The starting design, a 65-residue minibinder, had no well-defined position on its target, an acyl dehydratase from Actinomycetes (possibly a single domain of the enzyme). All structures and outcomes here were computed, not measured, and real binding may differ.

Target sequence: MPVDHDSVLGPWGWFEDFYPGQQMRHSRAATVGEVEGSGPAKQVMNTAQAHFNDHFLTGSPLGDERLVFGLATASLVYGLASQDTAEHAVAELGWSRLRFRAPVHHGDTIEAFTEVVSVEPGSDDRDPGTVVFRHWGRRHDGVVVFEGERSTLVRRRCS

Starting design: MRSSGVRTRKAELNFPENLKAFATLITDDDESELDIEFEGAKKFDPEQFSLVMKRVSKEFGLSLF

Co-folded model of the target and the binder:
Amino acid sequence: MPVDHDSVLGPWGWFEDFYPGQQMRHSRAATVGEVEGSGPAKQVMNTAQAHFNDHFLTGSPLGDERLVFGLATASLVYGLASQDTAEHAVAELGWSRLRFRAPVHHGDTIEAFTEVVSVEPGSDDRDPGTVVFRHWGRRHDGVVVFEGERSTLVRRRCS
Amino acid sequence: MRSSGVRTRKAELNFPENLKAFATLITDDDESELDIEFEGAKKFDPEQFSLVMKRVSKEFGLSLF
């Protein structure tokens, strides 16, 4: 018995809703607290002192406080973008051009942005299409801290 | 293509259910770029993301990222 898309899924963000050059400022921002800043490093056993010792980087260009794990920042940015870009995604095809542009510390607030780089329809007009999104994260002070591309397979509205 | 002076490191990472990730780290004097391409996309889902990132981080020593 098929599930009606209108009953369980949002009405926007299907493959047909994306076009190259489209830009989005996502509505959610997140402040990186202790859990968000240290937890991901613990979960992957990244034990570098820079993530756990407030004074390890004192005097360095990276700042005087614990550094948030960059892959946690990437995950946060992609997550903040997901409601507007991945609501109807069925697969991740790859992450590319991941760049960690500036340090993130505990207490920083991150917001996320997206540009649609490309869209590629599937072979059949009912098949999911491929959307390449460029995402970036910005600290509250205006500095871009992360950028990367995400290639996703997105369902079509009438599929 | 990158010019002379660029370091490139690659890894093939295998996961259950025939999922593979092909990771490339490109480093020059000022910046690093990380690419991760998945094989088996129709079977990969977001719940495996943490596992992929854990393996990539360990493989390339990305502890300061």

The first mutant, P46→D, S50→Y and L64→N, had higher predicted affinity than the starting design and became the parent. The binder now settled on the target. Y50, in the binder's helix, lay against target P40 and hydrogen-bonded to its backbone and to target Q43. D46, in the same helix, found no lasting partner, and N64, in the C-terminal loop, only grazed target H51. The tyrosine was the most visible contributor, but it was not tested alone.

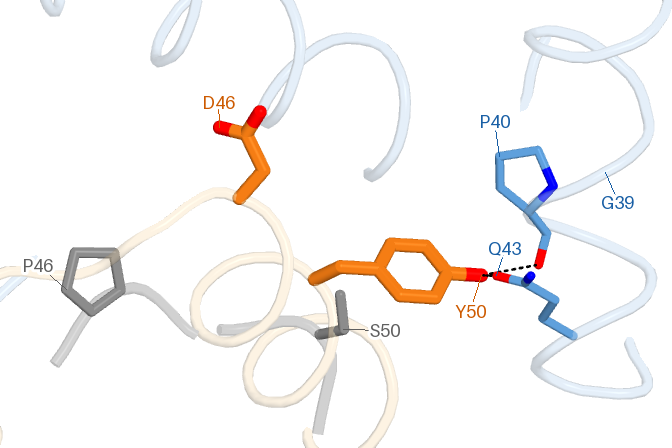
S50→Y and P46→D near target G39, P40 and Q43, with old side chains in gray, new ones in orange and target residues in blue. Only one of the repeated predictions is pictured each time, with dashes for its possible hydrogen bonds; the discussion ignores those that don't recur across predictions.

K42→R was predicted to be neutral, and the parent was retained. In the loop preceding the binder's helix, either basic residue merely brushed target V90, A91 and E92, so the exchange probably had little to act on.

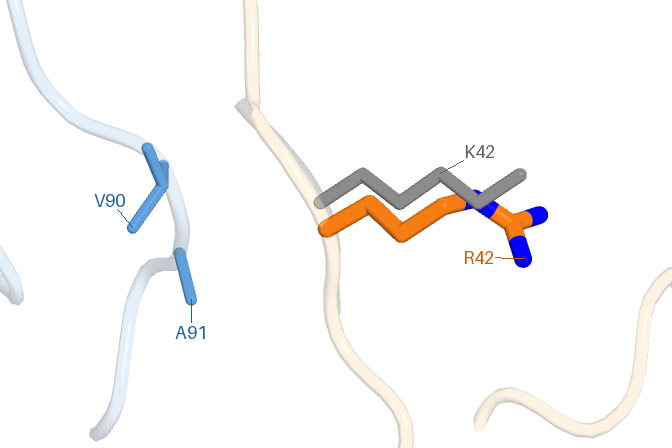
K42→R beside target V90 and A91.

With F38→Q and F44→M, the modelled interaction became much weaker. F38, on the binder's third strand, had rested along target E92 to W95 and shared a backbone hydrogen bond with target L93. F44, in the following loop, had covered target E92 and W95. Without the two rings the binder could no longer be placed reliably, suggesting that one or both anchored it.

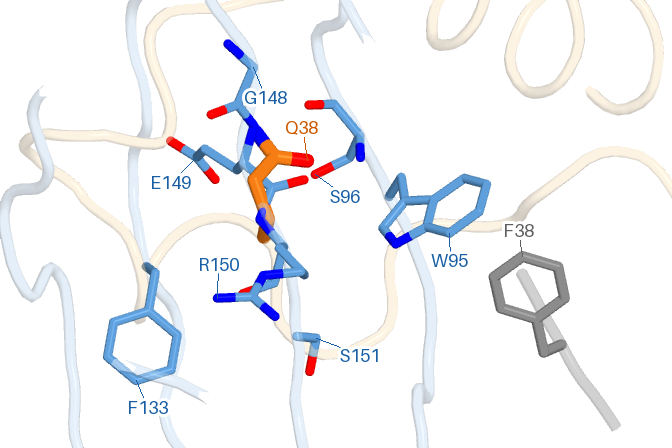
F38→Q laid onto the parent's pose, with target residues including W95, S96 and R150.

F49→I was predicted to be strongly beneficial and was carried forward. In the binder's helix, phenylalanine had contacted target A74, S75, Y78 and W95. Isoleucine kept all but A74, and binder D35 lost its contact with target S96. The gain therefore did not come from additional contacts; a smaller hydrophobic side chain may simply have fitted better between the target's helix and strand.

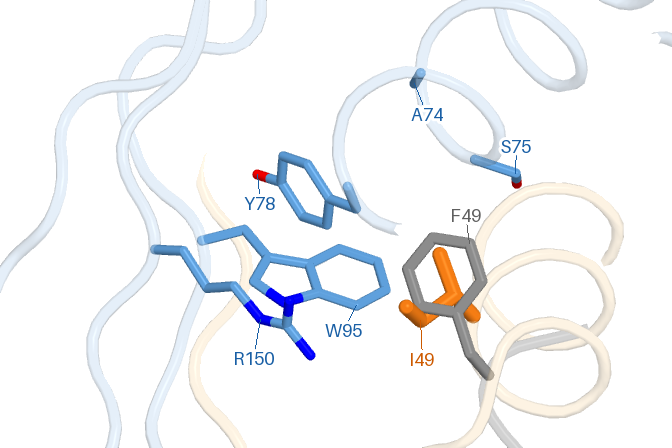
F49→I among target A74, S75, Y78 and W95.

S32→V, L34→I and E37→L, all on the binder's third strand, raised predicted affinity and gave the next parent. I34 preserved the backbone hydrogen bonds to target R97 and L98 and extended its side-chain contact from target L98 to F100, which binder F65 released. Positions 32 and 37 remained peripheral. Valine and isoleucine favor β-strands and may have steadied the pairing, although the three effects could not be separated.

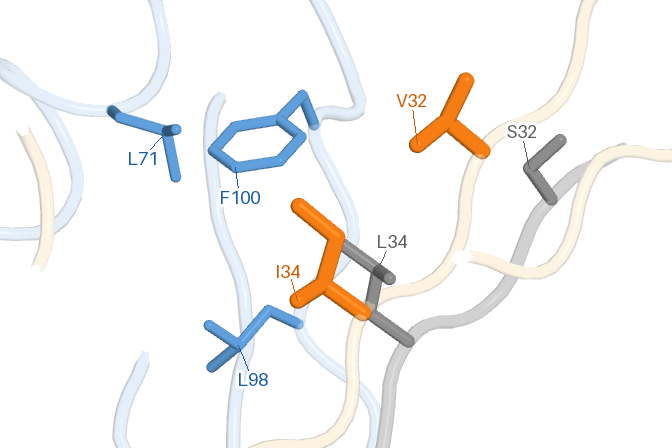
L34→I and S32→V with target L71, L98 and F100.

Predicted affinity was lower for K42→L with Y50→F, which was set aside. L42 lost the backbone hydrogen bond that K42 had by then formed with target E92, though binder A41 gained one. F50 lay against target P40, Q43 and S75, more closely engaged than the tyrosine in this parent. Losing a positive charge near target E92, or the tyrosine hydroxyl, may have cost more than this packing returned.

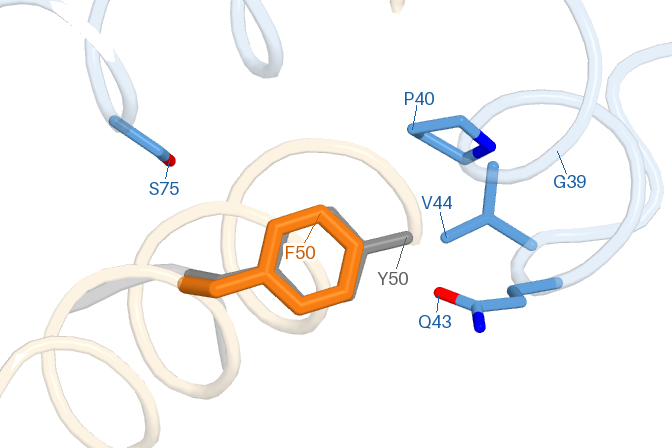
Y50→F with target P40, Q43, V44 and S75.

The combination of I36→V, F44→H and F65→W was predicted to be strongly deleterious. V36 still paired with target W95, and the C-terminal W65 reached target G70 and F100. H44, however, left target W95 for A86, A89 and A91, hydrogen-bonding to target V90 and E92, while binder A41 and K43 lost their contacts. The new polar interactions apparently did not compensate for a rearranged loop and less cover on the tryptophan.

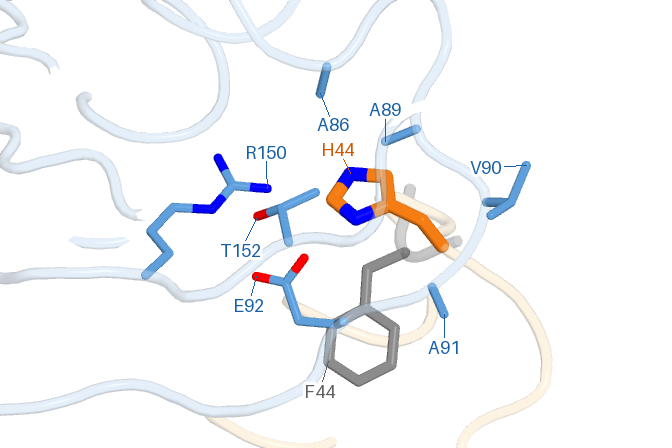
F44→H with target A86, A89, V90, A91 and E92.

E33→D alone made the modelled interaction much weaker. On the binder's third strand, E33 had lain against target R97 and R99 and formed a salt bridge with the latter; the mutant had no dependable placement. Aspartate keeps the charge but is shorter by a methylene and less suited to strands, so reach or strand stability probably mattered.

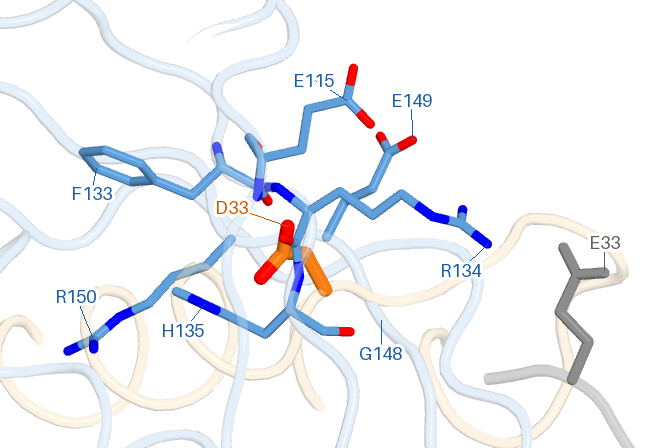
E33→D laid onto the parent's pose, with target residues including F133, R134, H135 and R150.

For F38→E, F44→T and D46→F, predicted affinity was far lower. The binder again lacked a defined position once both phenylalanines around target W95 were replaced, this time with polar residues. D46 had only skimmed target G79 and S82, so the missing rings were the likelier cause.

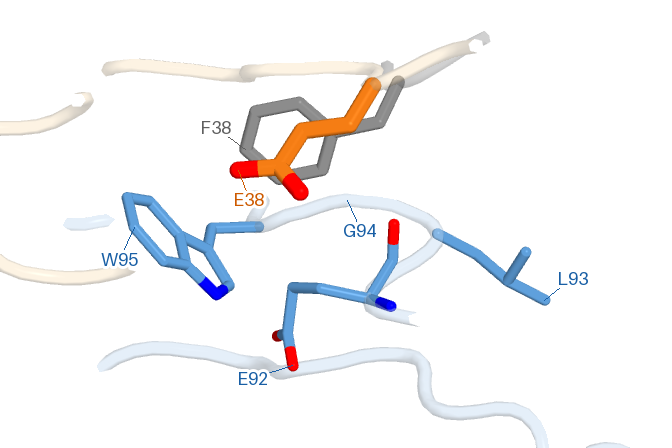
F38→E beside target E92, L93, G94 and W95.

I49→V with L62→M was predicted to be highly deleterious. V49 still met target S75 and W95 but no longer reached target Y78. In the binder's C-terminal loop, position 62 traded a marginal contact with target L71 for equally marginal ones with target N46 and F69. If position 49 was responsible, valine was too small for a site where phenylalanine had seemed too large.

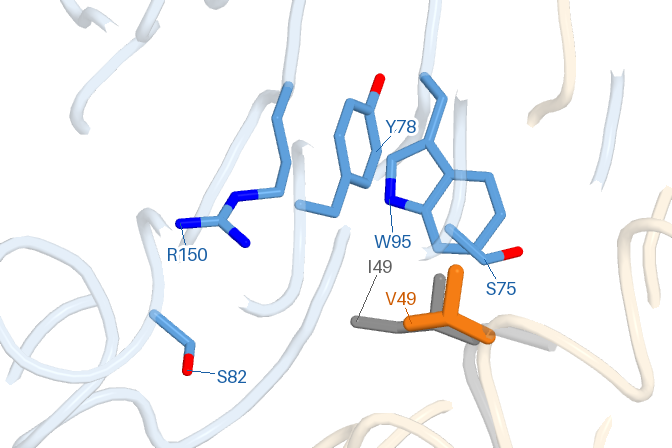
I49→V with target S75, Y78 and W95.

I34→Y, A41→R and S57→W greatly weakened the modelled interaction. Y34 kept the partners of isoleucine, and W57, in the binder's helix, spread over target V44, N46, F69 and L71. R41 lost the alanine's contact with target E92, and binder I49 left target S75. Despite new contacts from binder F65 as well, the added bulk may have kept the helix from seating properly.

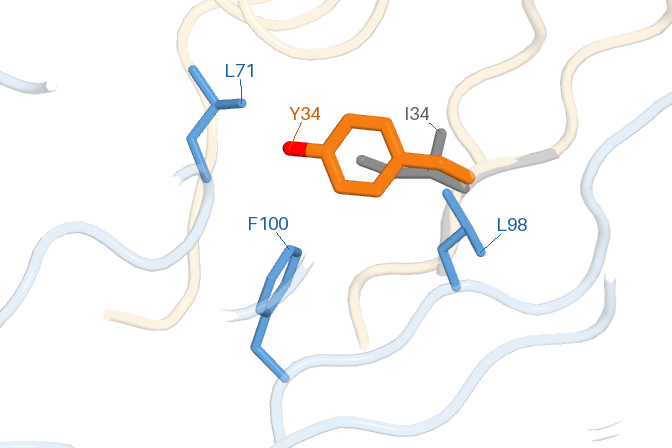
I34→Y with target L71, L98 and F100.

Predicted affinity also fell steeply with K42→W, V52→L and S57→G. W42 kept the backbone bond to target E92, and L52, in the helix, stayed against target W95. Yet the binder moved, separating its A41 from target E92 and its K43 from target E87 and A89. Crowding by the larger residues or a helix loosened by glycine could account for this.

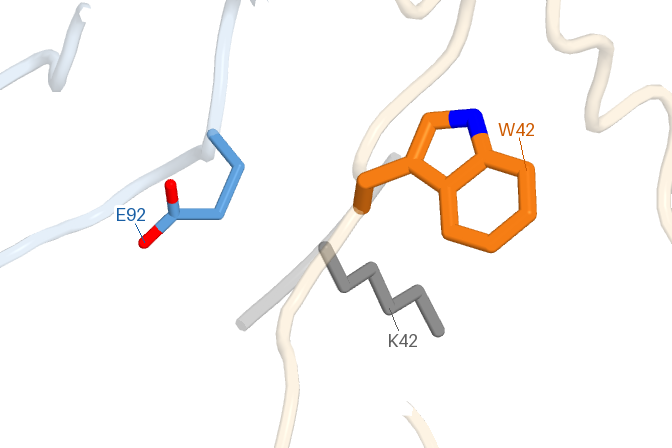
K42→W near target E92, with the parent laid onto the new pose.

The pair F44→K and F65→T was predicted to be severely deleterious. K44 touched target E92 but not W95, and the binder was displaced, losing the hydrogen bonds from its K42 and K43. Position 65 had no persistent partner before or after, which pointed to the missing ring at 44, even with lysine placed beside a glutamate.

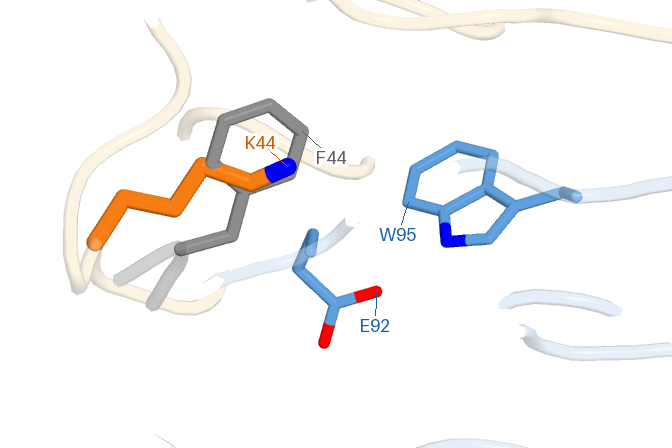
F44→K with target E92 and W95, with the parent laid onto the new pose.

With I34→L, I36→V and I49→F, predicted affinity dropped sharply. The three isoleucines had together contacted target S75, Y78, W95, L98 and F100, and without them no reliable complex emerged. Two changes reversed earlier accepted ones and the third trimmed a side chain against target W95. Hydrophobicity alone was evidently insufficient, and shape probably mattered too.

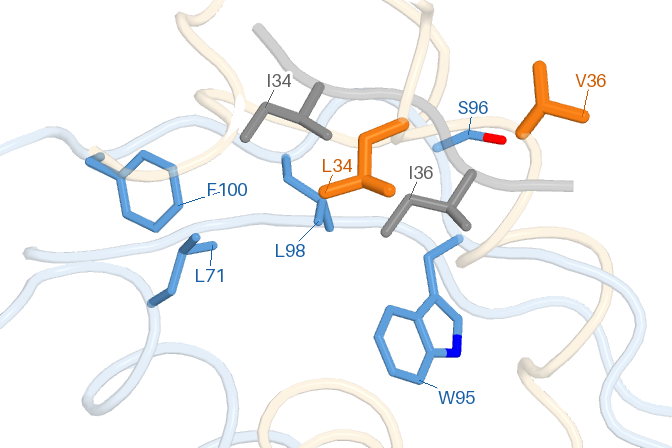
I34→L and I36→V laid onto the parent's pose, with target L71, W95, L98 and F100.

K54→N, K58→S and F65→Y left the modelled interaction essentially unchanged and were not adopted. None of these positions, in the binder's helix and at its C-terminus, held a consistent contact with the target before or after, which plausibly explained the tolerance.

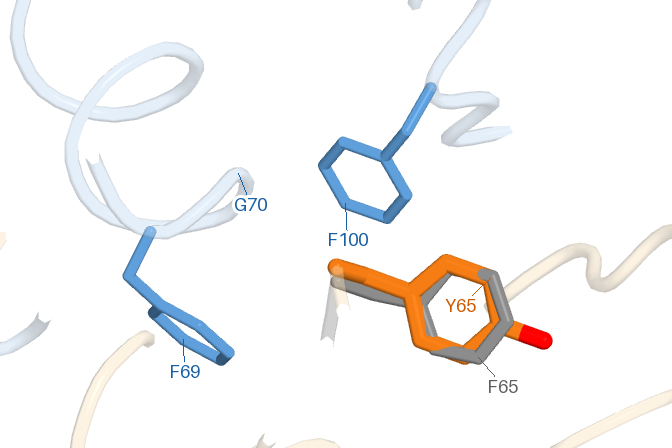
F65→Y near target F69, G70 and F100.

A41→G with S57→A was predicted to be beneficial, and this mutant became the parent. G41 replaced a packing contact with a backbone hydrogen bond to target E92, perhaps through greater loop flexibility. A57 rested against target L71, which serine had hardly reached, and alanine suits both a helix and a nonpolar neighbor. Elsewhere, binder I34 met target L71, binder D46 met target P40, and the backbone of binder D30 hydrogen-bonded to target R66.

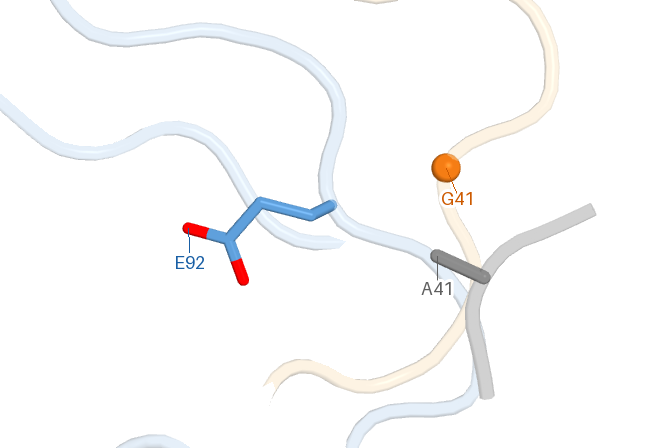
A41→G beside target E92.

The modelled interaction was weaker after I36→V, D46→Y and A57→V. V36 kept its contacts with target W95, Y46 turned from target P40 to S75, and V57 touched target F69 as well as L71. The binder repositioned, detaching its D30 from target R66 and its V32 from target L62 and F100. The larger helix residues may have pushed it away from the parent's fit.

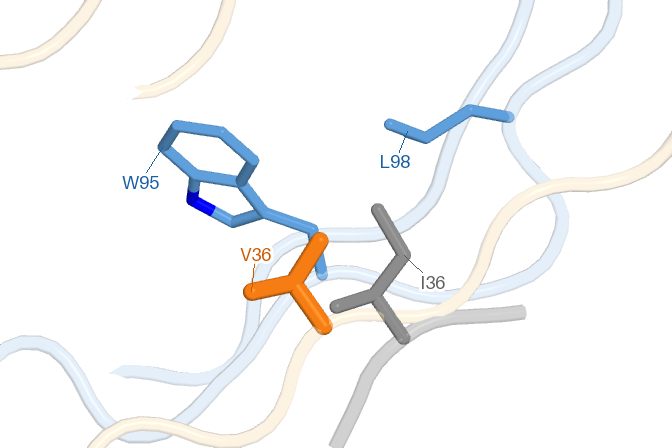
I36→V with target W95 and L98.

V52→I, M53→I and S63→W gave much lower predicted affinity. M53, in the binder's helix, had spanned target L71, A74, S75, Y78, W95 and L98, whereas I53 missed A74, Y78 and L98. I52 stayed on target W95, and W63, in the C-terminal loop, gained hydrogen bonds to target N46 and H51. The binder moved and lost the bonds from its D30 and G41. A branched residue probably could not reach as far as the long, flexible methionine.

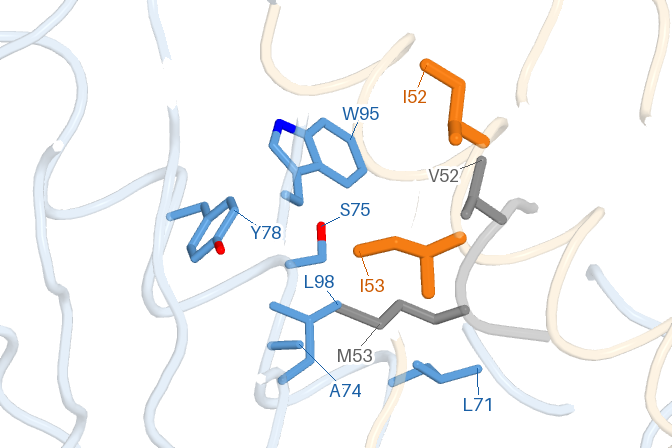
M53→I and V52→I among target L71, A74, S75, Y78, W95 and L98.

On its own, F44→I was predicted to be strongly deleterious, and the parent was kept. Isoleucine still touched target E92 and W95, but binder G41, D35 and V32 lost contacts with target E92, S96 and L62, respectively. Binder K43 and Y50 found new partners without offsetting the loss. The flat phenyl ring appeared to support the wider interface in a way that a branched aliphatic residue could not.

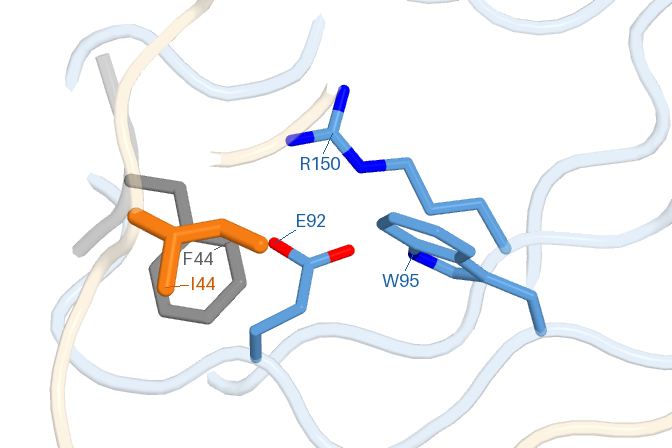
F44→I with target E92, W95 and R150.

The best design overall was the A41→G, S57→A mutant, which also carried S32→V, L34→I, E37→L, P46→D, F49→I, S50→Y and L64→N. Its predicted affinity was far higher than that of the starting design, and its interface was modelled with confidence.

Final design: MRSSGVRTRKAELNFPENLKAFATLITDDDEVEIDILFEGGKKFDDEQIYLVMKRVAKEFGLSNF

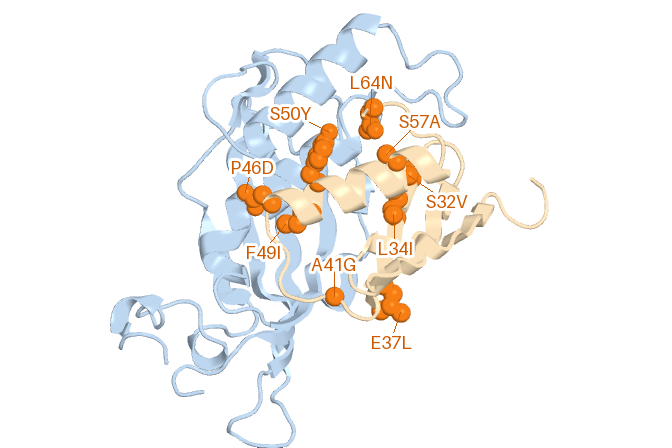
The final complex, with the target in pale blue, the binder in pale orange and side chains that differ from the start as orange spheres.

Taken together, the predictions favored a binder that paired a strand with target E92 to L98 and surrounded target W95 with closely fitted hydrophobic residues: I36, F38, F44, I49, V52 and M53. Single changes gave the clearest evidence, supporting phenylalanine over isoleucine at binder position 44, isoleucine over phenylalanine at 49, and glutamate over aspartate at 33, opposite target R99. Combined changes suggested isoleucine at binder positions 34 and 36, phenylalanine at 38, a long, flexible methionine at 53, glycine at 41 and a small alanine at 57 against target L71. Binder position 42 accepted lysine or arginine, and 54 and 58 tolerated other polar residues.

The predictions argued against removing the rings near target W95, shortening E33, I36 or I49 in the binder, and adding bulk at its positions 41, 46 or 57. Extra peripheral contacts did not rescue mutants in which the strand pairing or the packing around the target's tryptophan had been disturbed.